Researcher: The target is a DUF2846 domain-containing protein from Cytophagales.

Target sequence: MKNKPIRKLFLIVIIFSLFSCERRKSLYIYISNESYDQKEVPINVFIDDSLYIEDTIHFSIVSNNFDSYVFKIDNGDHEVKVVTDNLIEIKEIDFPKENYLTILYRYKLLGQEGREFYKNLYGKDHGYDTVLNPKQILIGIEENQDHVMY

Starting minibinder: GVFFNHYGASEEDLQEVVDAQKAGDKERLIKATAKVFKAAAKAGYKEEALDYLLHMYVAATKEQRKEILKYKDELDQ

Every structure and outcome here reflects how a computer model sees the interface, and none is a laboratory measurement.

What does the mutation F3→Y do in the binder's N-terminal loop?

Modeller: The calculation is indifferent, so the parent sequence stays. Both rings lie against target V62, N64 and N65. Tyrosine adds a hydrogen bond to N65, but the backbone bond to target Y150 disappears, perhaps an even trade.

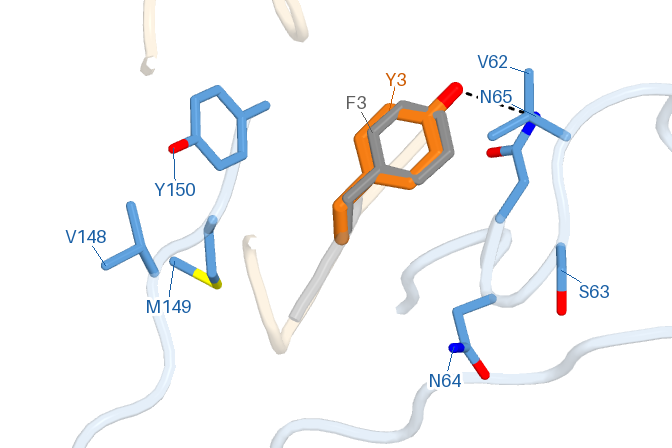
F3→Y near target V62, N64 and N65, with the old side chain gray, the new one orange and target residues blue. These views use one predicted model apiece and draw its polar contacts as dashes; the discussion ignores those that don't recur across predictions.

Researcher: And F3→I?

Modeller: Again the prediction is essentially unchanged, and F3 stays. Isoleucine touches only target V62, while binder F4 gains a backbone hydrogen bond to target N64. An aromatic ring seems dispensable at position 3.

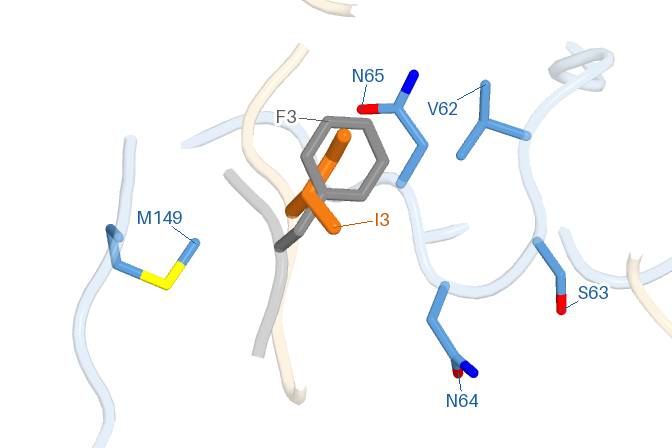
F3→I near target V62, N64 and N65.

Researcher: What about V58→I in helix 3?

Modeller: It is predicted to stabilize the complex and enters the parent sequence. Valine rests on target Y36, whereas isoleucine also reaches F59. The extra carbon probably fits this aromatic patch more snugly. Binder R65 also gains a salt bridge to target E116.

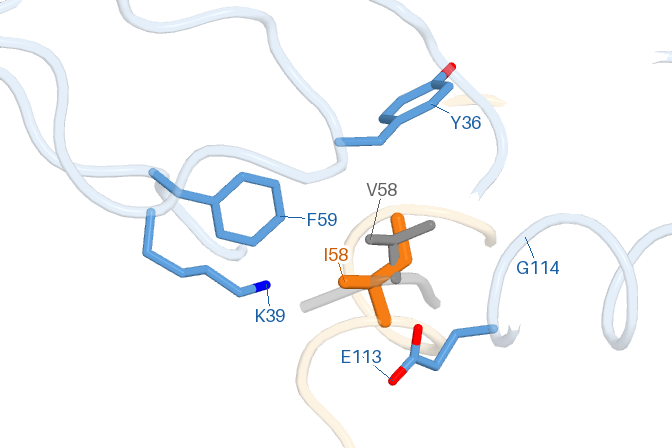
V58→I beside target Y36 and F59.

Researcher: Suppose we combine Y7→H in the N-terminal loop, L53→I and Y57→A in helix 3, and K72→N in helix 4.

Modeller: The calculation strongly disfavors that variant, and it is dropped. Y57 hydrogen-bonds to target E116 and N120 and lies against E116 and F117; alanine keeps only the F117 contact. H7 finds no stable partner, while I53 and N72 both touch target L121. Losing the tyrosine bonds is a plausible cause, though no mutation is isolated.

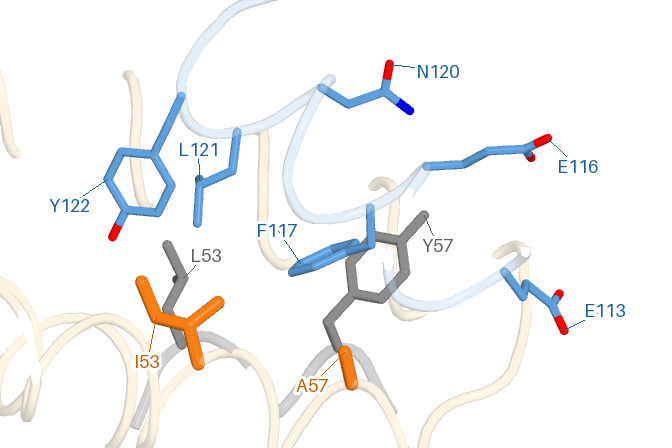
Y57→A and L53→I near target E116, F117, N120 and L121.

Researcher: How does Q15→Y in helix 1 fare?

Modeller: It comes out about even, so Q15 remains. The side chain swaps target Y150 for V148, and binder L14 loses its own Y150 contact. The ring seems to rearrange packing without improving it.

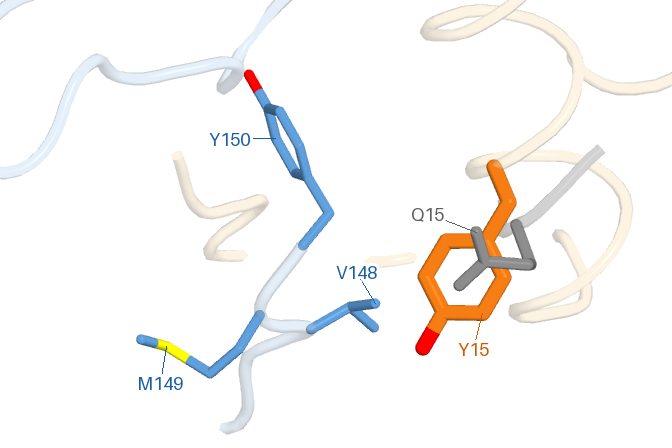
Q15→Y beside target V148 and Y150.

Researcher: Consider L14→M in helix 1, I30→L in helix 2, and D51→T with Y52→E in helix 3.

Modeller: Together they are predicted to destabilize the complex greatly and are discarded. The binder shifts position. M14 still meets target Y150 and L30 settles against I61, but T51 gives up aspartate's salt bridge to target K108 and hydrogen bond to Y36. E52 hydrogen-bonds to target S63 yet loses the ring's packing on V62. Either loss could matter.

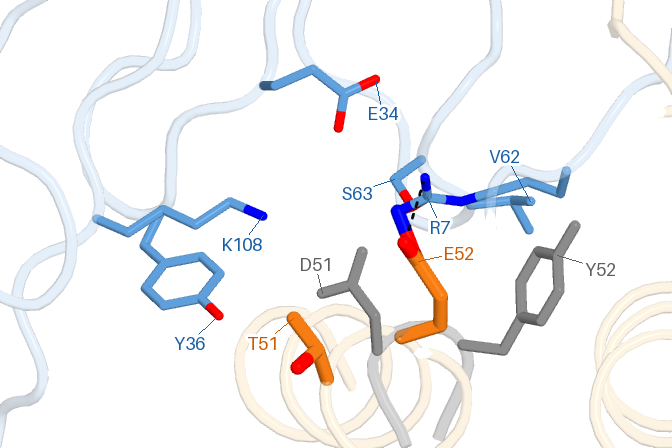
Y52→E and D51→T near target Y36, V62, S63 and K108.

Researcher: What if F3→I comes with Q21→Y in helix 1, plus L50→Y and M56→Q in helix 3?

Modeller: This variant is disfavored and set aside. Y21 keeps the hydrogen bond to target N65 and adds packing on V62 and Y150. Y50 moves from target F117 to L121 and Y122, and Q56 puts a polar group against hydrophobic target I61. F3→I was neutral on an earlier parent sequence, so suspicion leans toward the others.

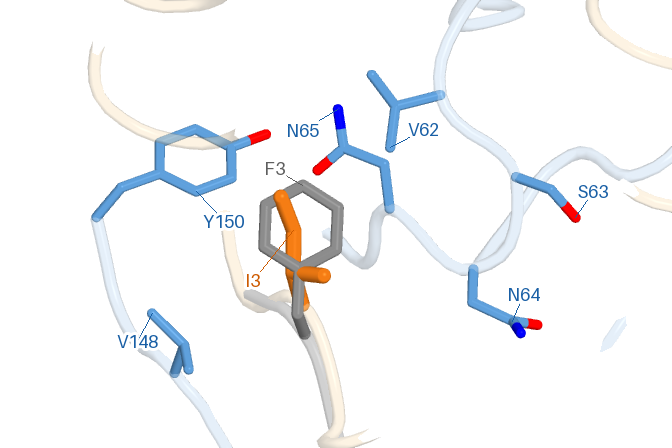
F3→I near target V62, V148 and Y150.

Researcher: What happens with L69→E in helix 4?

Modeller: It is predicted to destabilize the complex, so leucine stays. L69 sits against target N120 and L121, whereas glutamate touches F117, and binder Y57 loses its hold on target E116. A carboxylate probably suits this largely hydrophobic surface poorly.

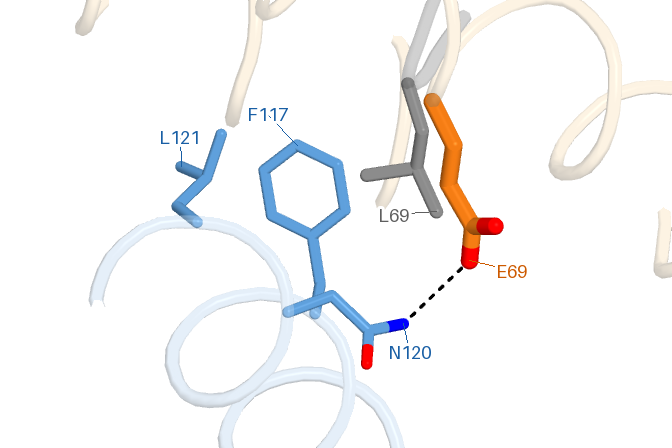
L69→E near target F117, N120 and L121.

Researcher: And H6→K in the N-terminal loop?

Modeller: The calculation favors it, and the parent sequence takes it on. Histidine has no lasting target contact, but lysine lies against target Y150, plausibly using its long hydrocarbon stem. Binder F4 also gains a backbone hydrogen bond to target N64, and binder L14 and V17 meet target V62 and I61, so the benefit may be partly indirect.

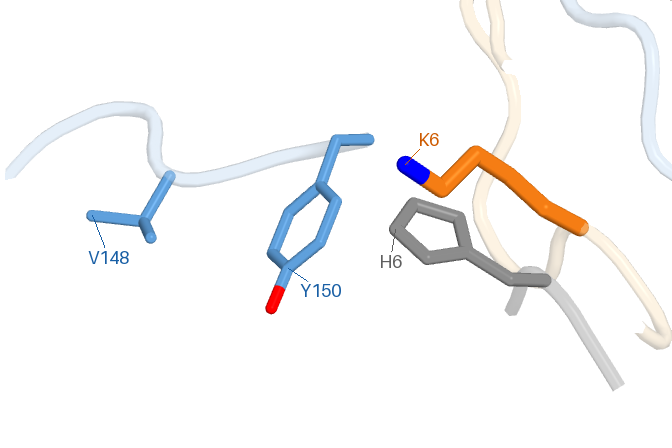
H6→K beside target V148 and Y150.

Researcher: What about its neighbor, N5→G?

Modeller: That is disfavored by the calculation and left out. Both residues only graze the target around N64, so their contacts explain little. Glycine may make the loop too flexible, and binder F4 does lose touch with target Y100.

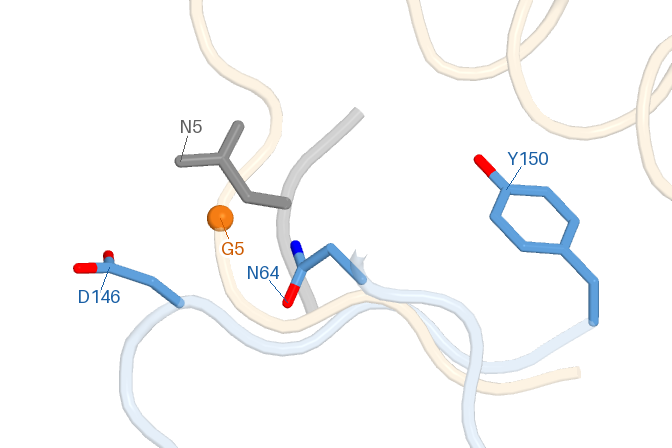
N5→G near target N64, D146 and Y150.

Researcher: How about G1→W at the start of the chain?

Modeller: It is predicted to be severely destabilizing and is not kept. Glycine just brushes target N65, F66 and D67. Tryptophan lands on target V62 and the pose changes, costing binder V2 its backbone bond to target F66 and binder F4 its packing on target Y30. The bulky ring apparently dislodges the loop.

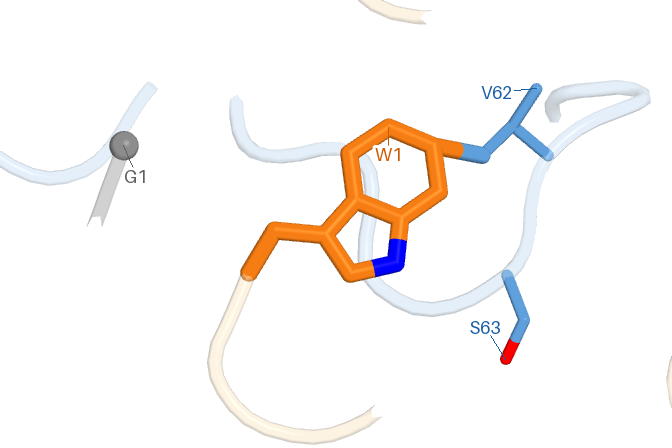
G1→W near target V62 and S63, with the old binder overlaid on the new pose.

Researcher: Take L14→Y in helix 1, Y52→H and Y57→V in helix 3, and L69→I in helix 4.

Modeller: The calculation disfavors the set heavily, leaving the parent sequence intact. Y14 adds a contact with target N64, but H52 trades packing on target V62 for a hydrogen bond to S63. V57 cannot bond to target E116 or N120, and I69 withdraws from F117 and L121. Several anchors go at once, so the blame cannot be assigned.

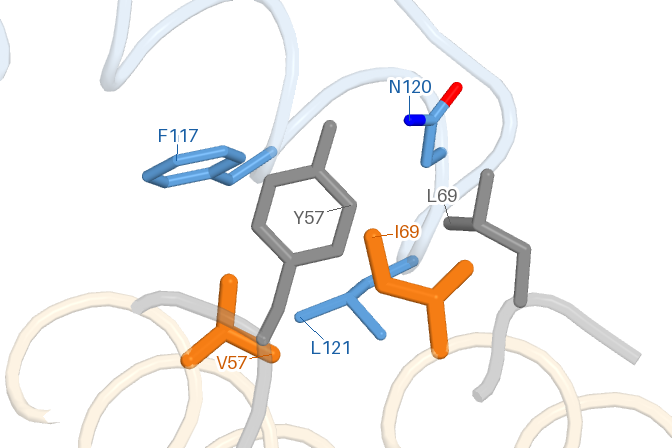
Y57→V and L69→I near target F117, N120 and L121, with the old binder overlaid on the new pose.

Researcher: What of Y7→W in the N-terminal loop, V17→I in helix 1, I58→F in helix 3 and R65→I in helix 4?

Modeller: A large destabilization is predicted, and none carries forward. W7 loses tyrosine's hydrogen bond to target N64, I17 loses target I61, and I65 exchanges a salt bridge to target E116 for packing on F117. I58 by now only skims target E113, while F58 reaches Y36 in an altered pose. The added hydrophobic contacts may not repay the lost polar ones.

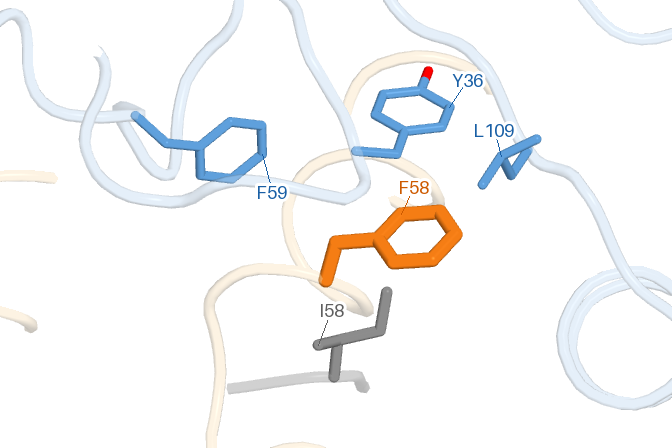
I58→F near target Y36 and F59, with the old binder overlaid on the new pose.

Researcher: And F4→M in the N-terminal loop, with D51→E, Y52→F and L54→K in helix 3?

Modeller: This combination is favored, and all of it joins the parent sequence. Flexible M4 retains target Y30, F66 and T102, exchanging Y100 for M149. E51 preserves the salt bridge to target K108, and F52 covers target I61 as well as V62. K54 keeps target F117 but loses Y36 and sits near the like-charged K108, so individual mutations need not all help.

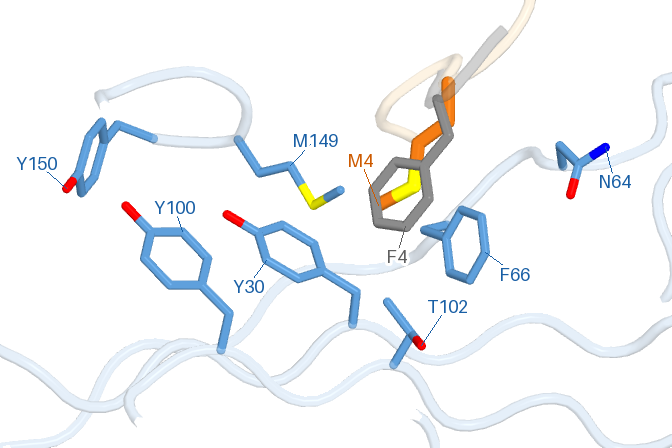
F4→M among target Y30, F66, Y100, T102 and M149.

Researcher: What does Y57→N do by itself in helix 3?

Modeller: It is strongly disfavored, so tyrosine remains. The calculation can no longer place the binder reliably, leaving no new contacts to interpret. Asparagine is polar but probably too short to cover target F117 while bonding to E116 and N120. This also fits the variants containing alanine or valine here.

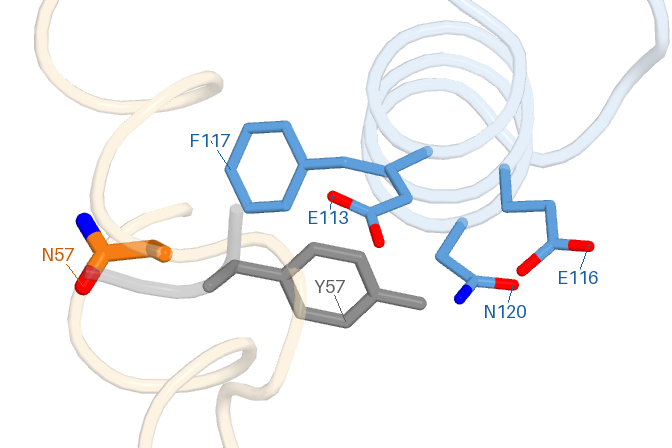
Y57→N near target E116, F117 and N120.

Researcher: And L50→V in the same helix?

Modeller: The calculation sees little difference, and L50 stays. Valine keeps target F117 and Y118 while letting go of Y122, suggesting that a smaller hydrophobic residue suffices.

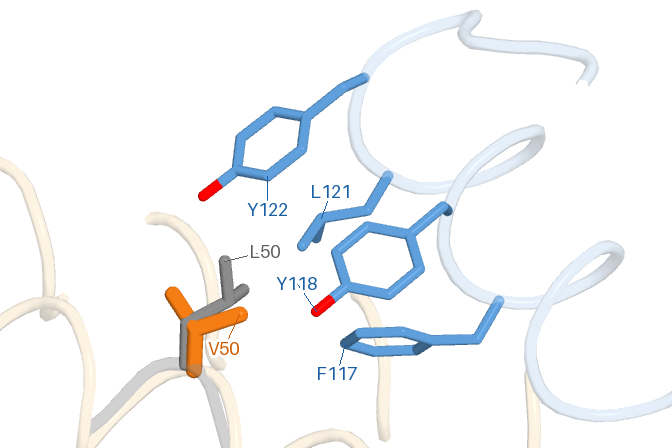
L50→V beside target F117, Y118 and Y122.

Researcher: What about K72→L in helix 4?

Modeller: It is predicted to destabilize the complex and is not adopted. Lysine spans target L121 and Y122, but leucine reaches only L121, and binder L50 loses that tyrosine too. Reach may matter more here than hydrophobicity.

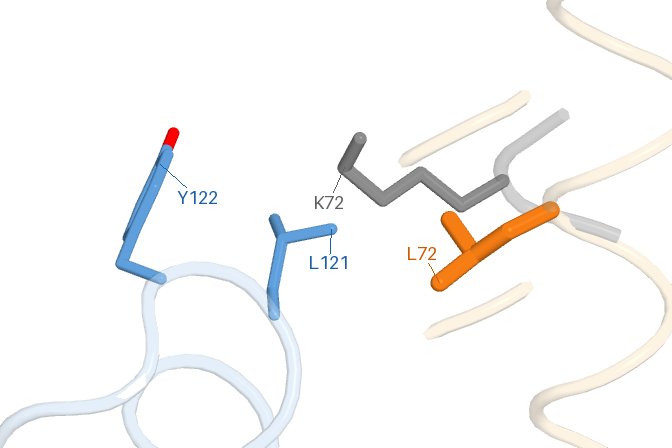
K72→L beside target L121 and Y122.

Researcher: Which design comes out best overall?

Modeller: The one carrying F4→M, H6→K, D51→E, Y52→F, L54→K and V58→I. The calculation favors it far above the start and is confident of its interface.

Final sequence: GVFMNKYGASEEDLQEVVDAQKAGDKERLIKATAKVFKAAAKAGYKEEALEFLKHMYIAATKEQRKEILKYKDELDQ

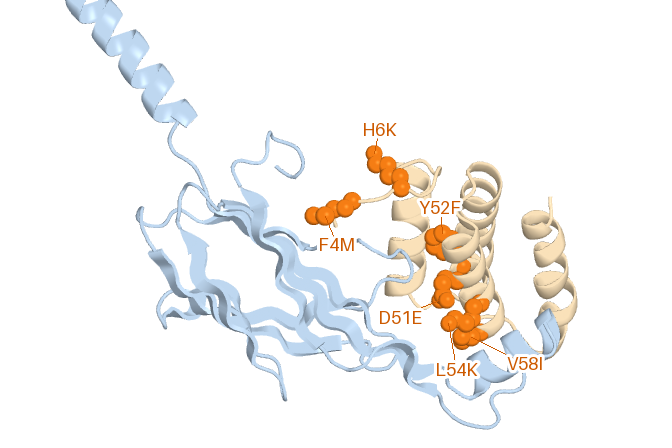
The final complex, with the target pale blue, the binder pale orange and side chains that differ from the start as orange spheres.

Researcher: So what does this target want from a binder?

Modeller: On the target helix, the predictions most clearly favor binder Y57, whose ring covers target F117 while it hydrogen-bonds to E116 and N120. Around it they favor hydrophobic side chains at binder positions 50 and 69, the long K72, and isoleucine over valine at 58. The best design also pairs binder R65 with target E113 and E116, and an acid at binder 51 with target K108.

Target I61 and V62 appear to want hydrophobic cover, supplied by binder L14, V17, L29 and F52. The binder's N-terminal loop makes backbone bonds to target N64 and F66 and sets M4 against target Y30 and F66. Lysine is favored over histidine at position 6, though its contact does not persist in the final model.

The predictions argue against tryptophan at binder position 1, glycine at 5, a small residue at 57, glutamate at 69 and leucine at 72. With less certainty, since the mutations came in groups, they also discourage polar replacements for the ring at 52.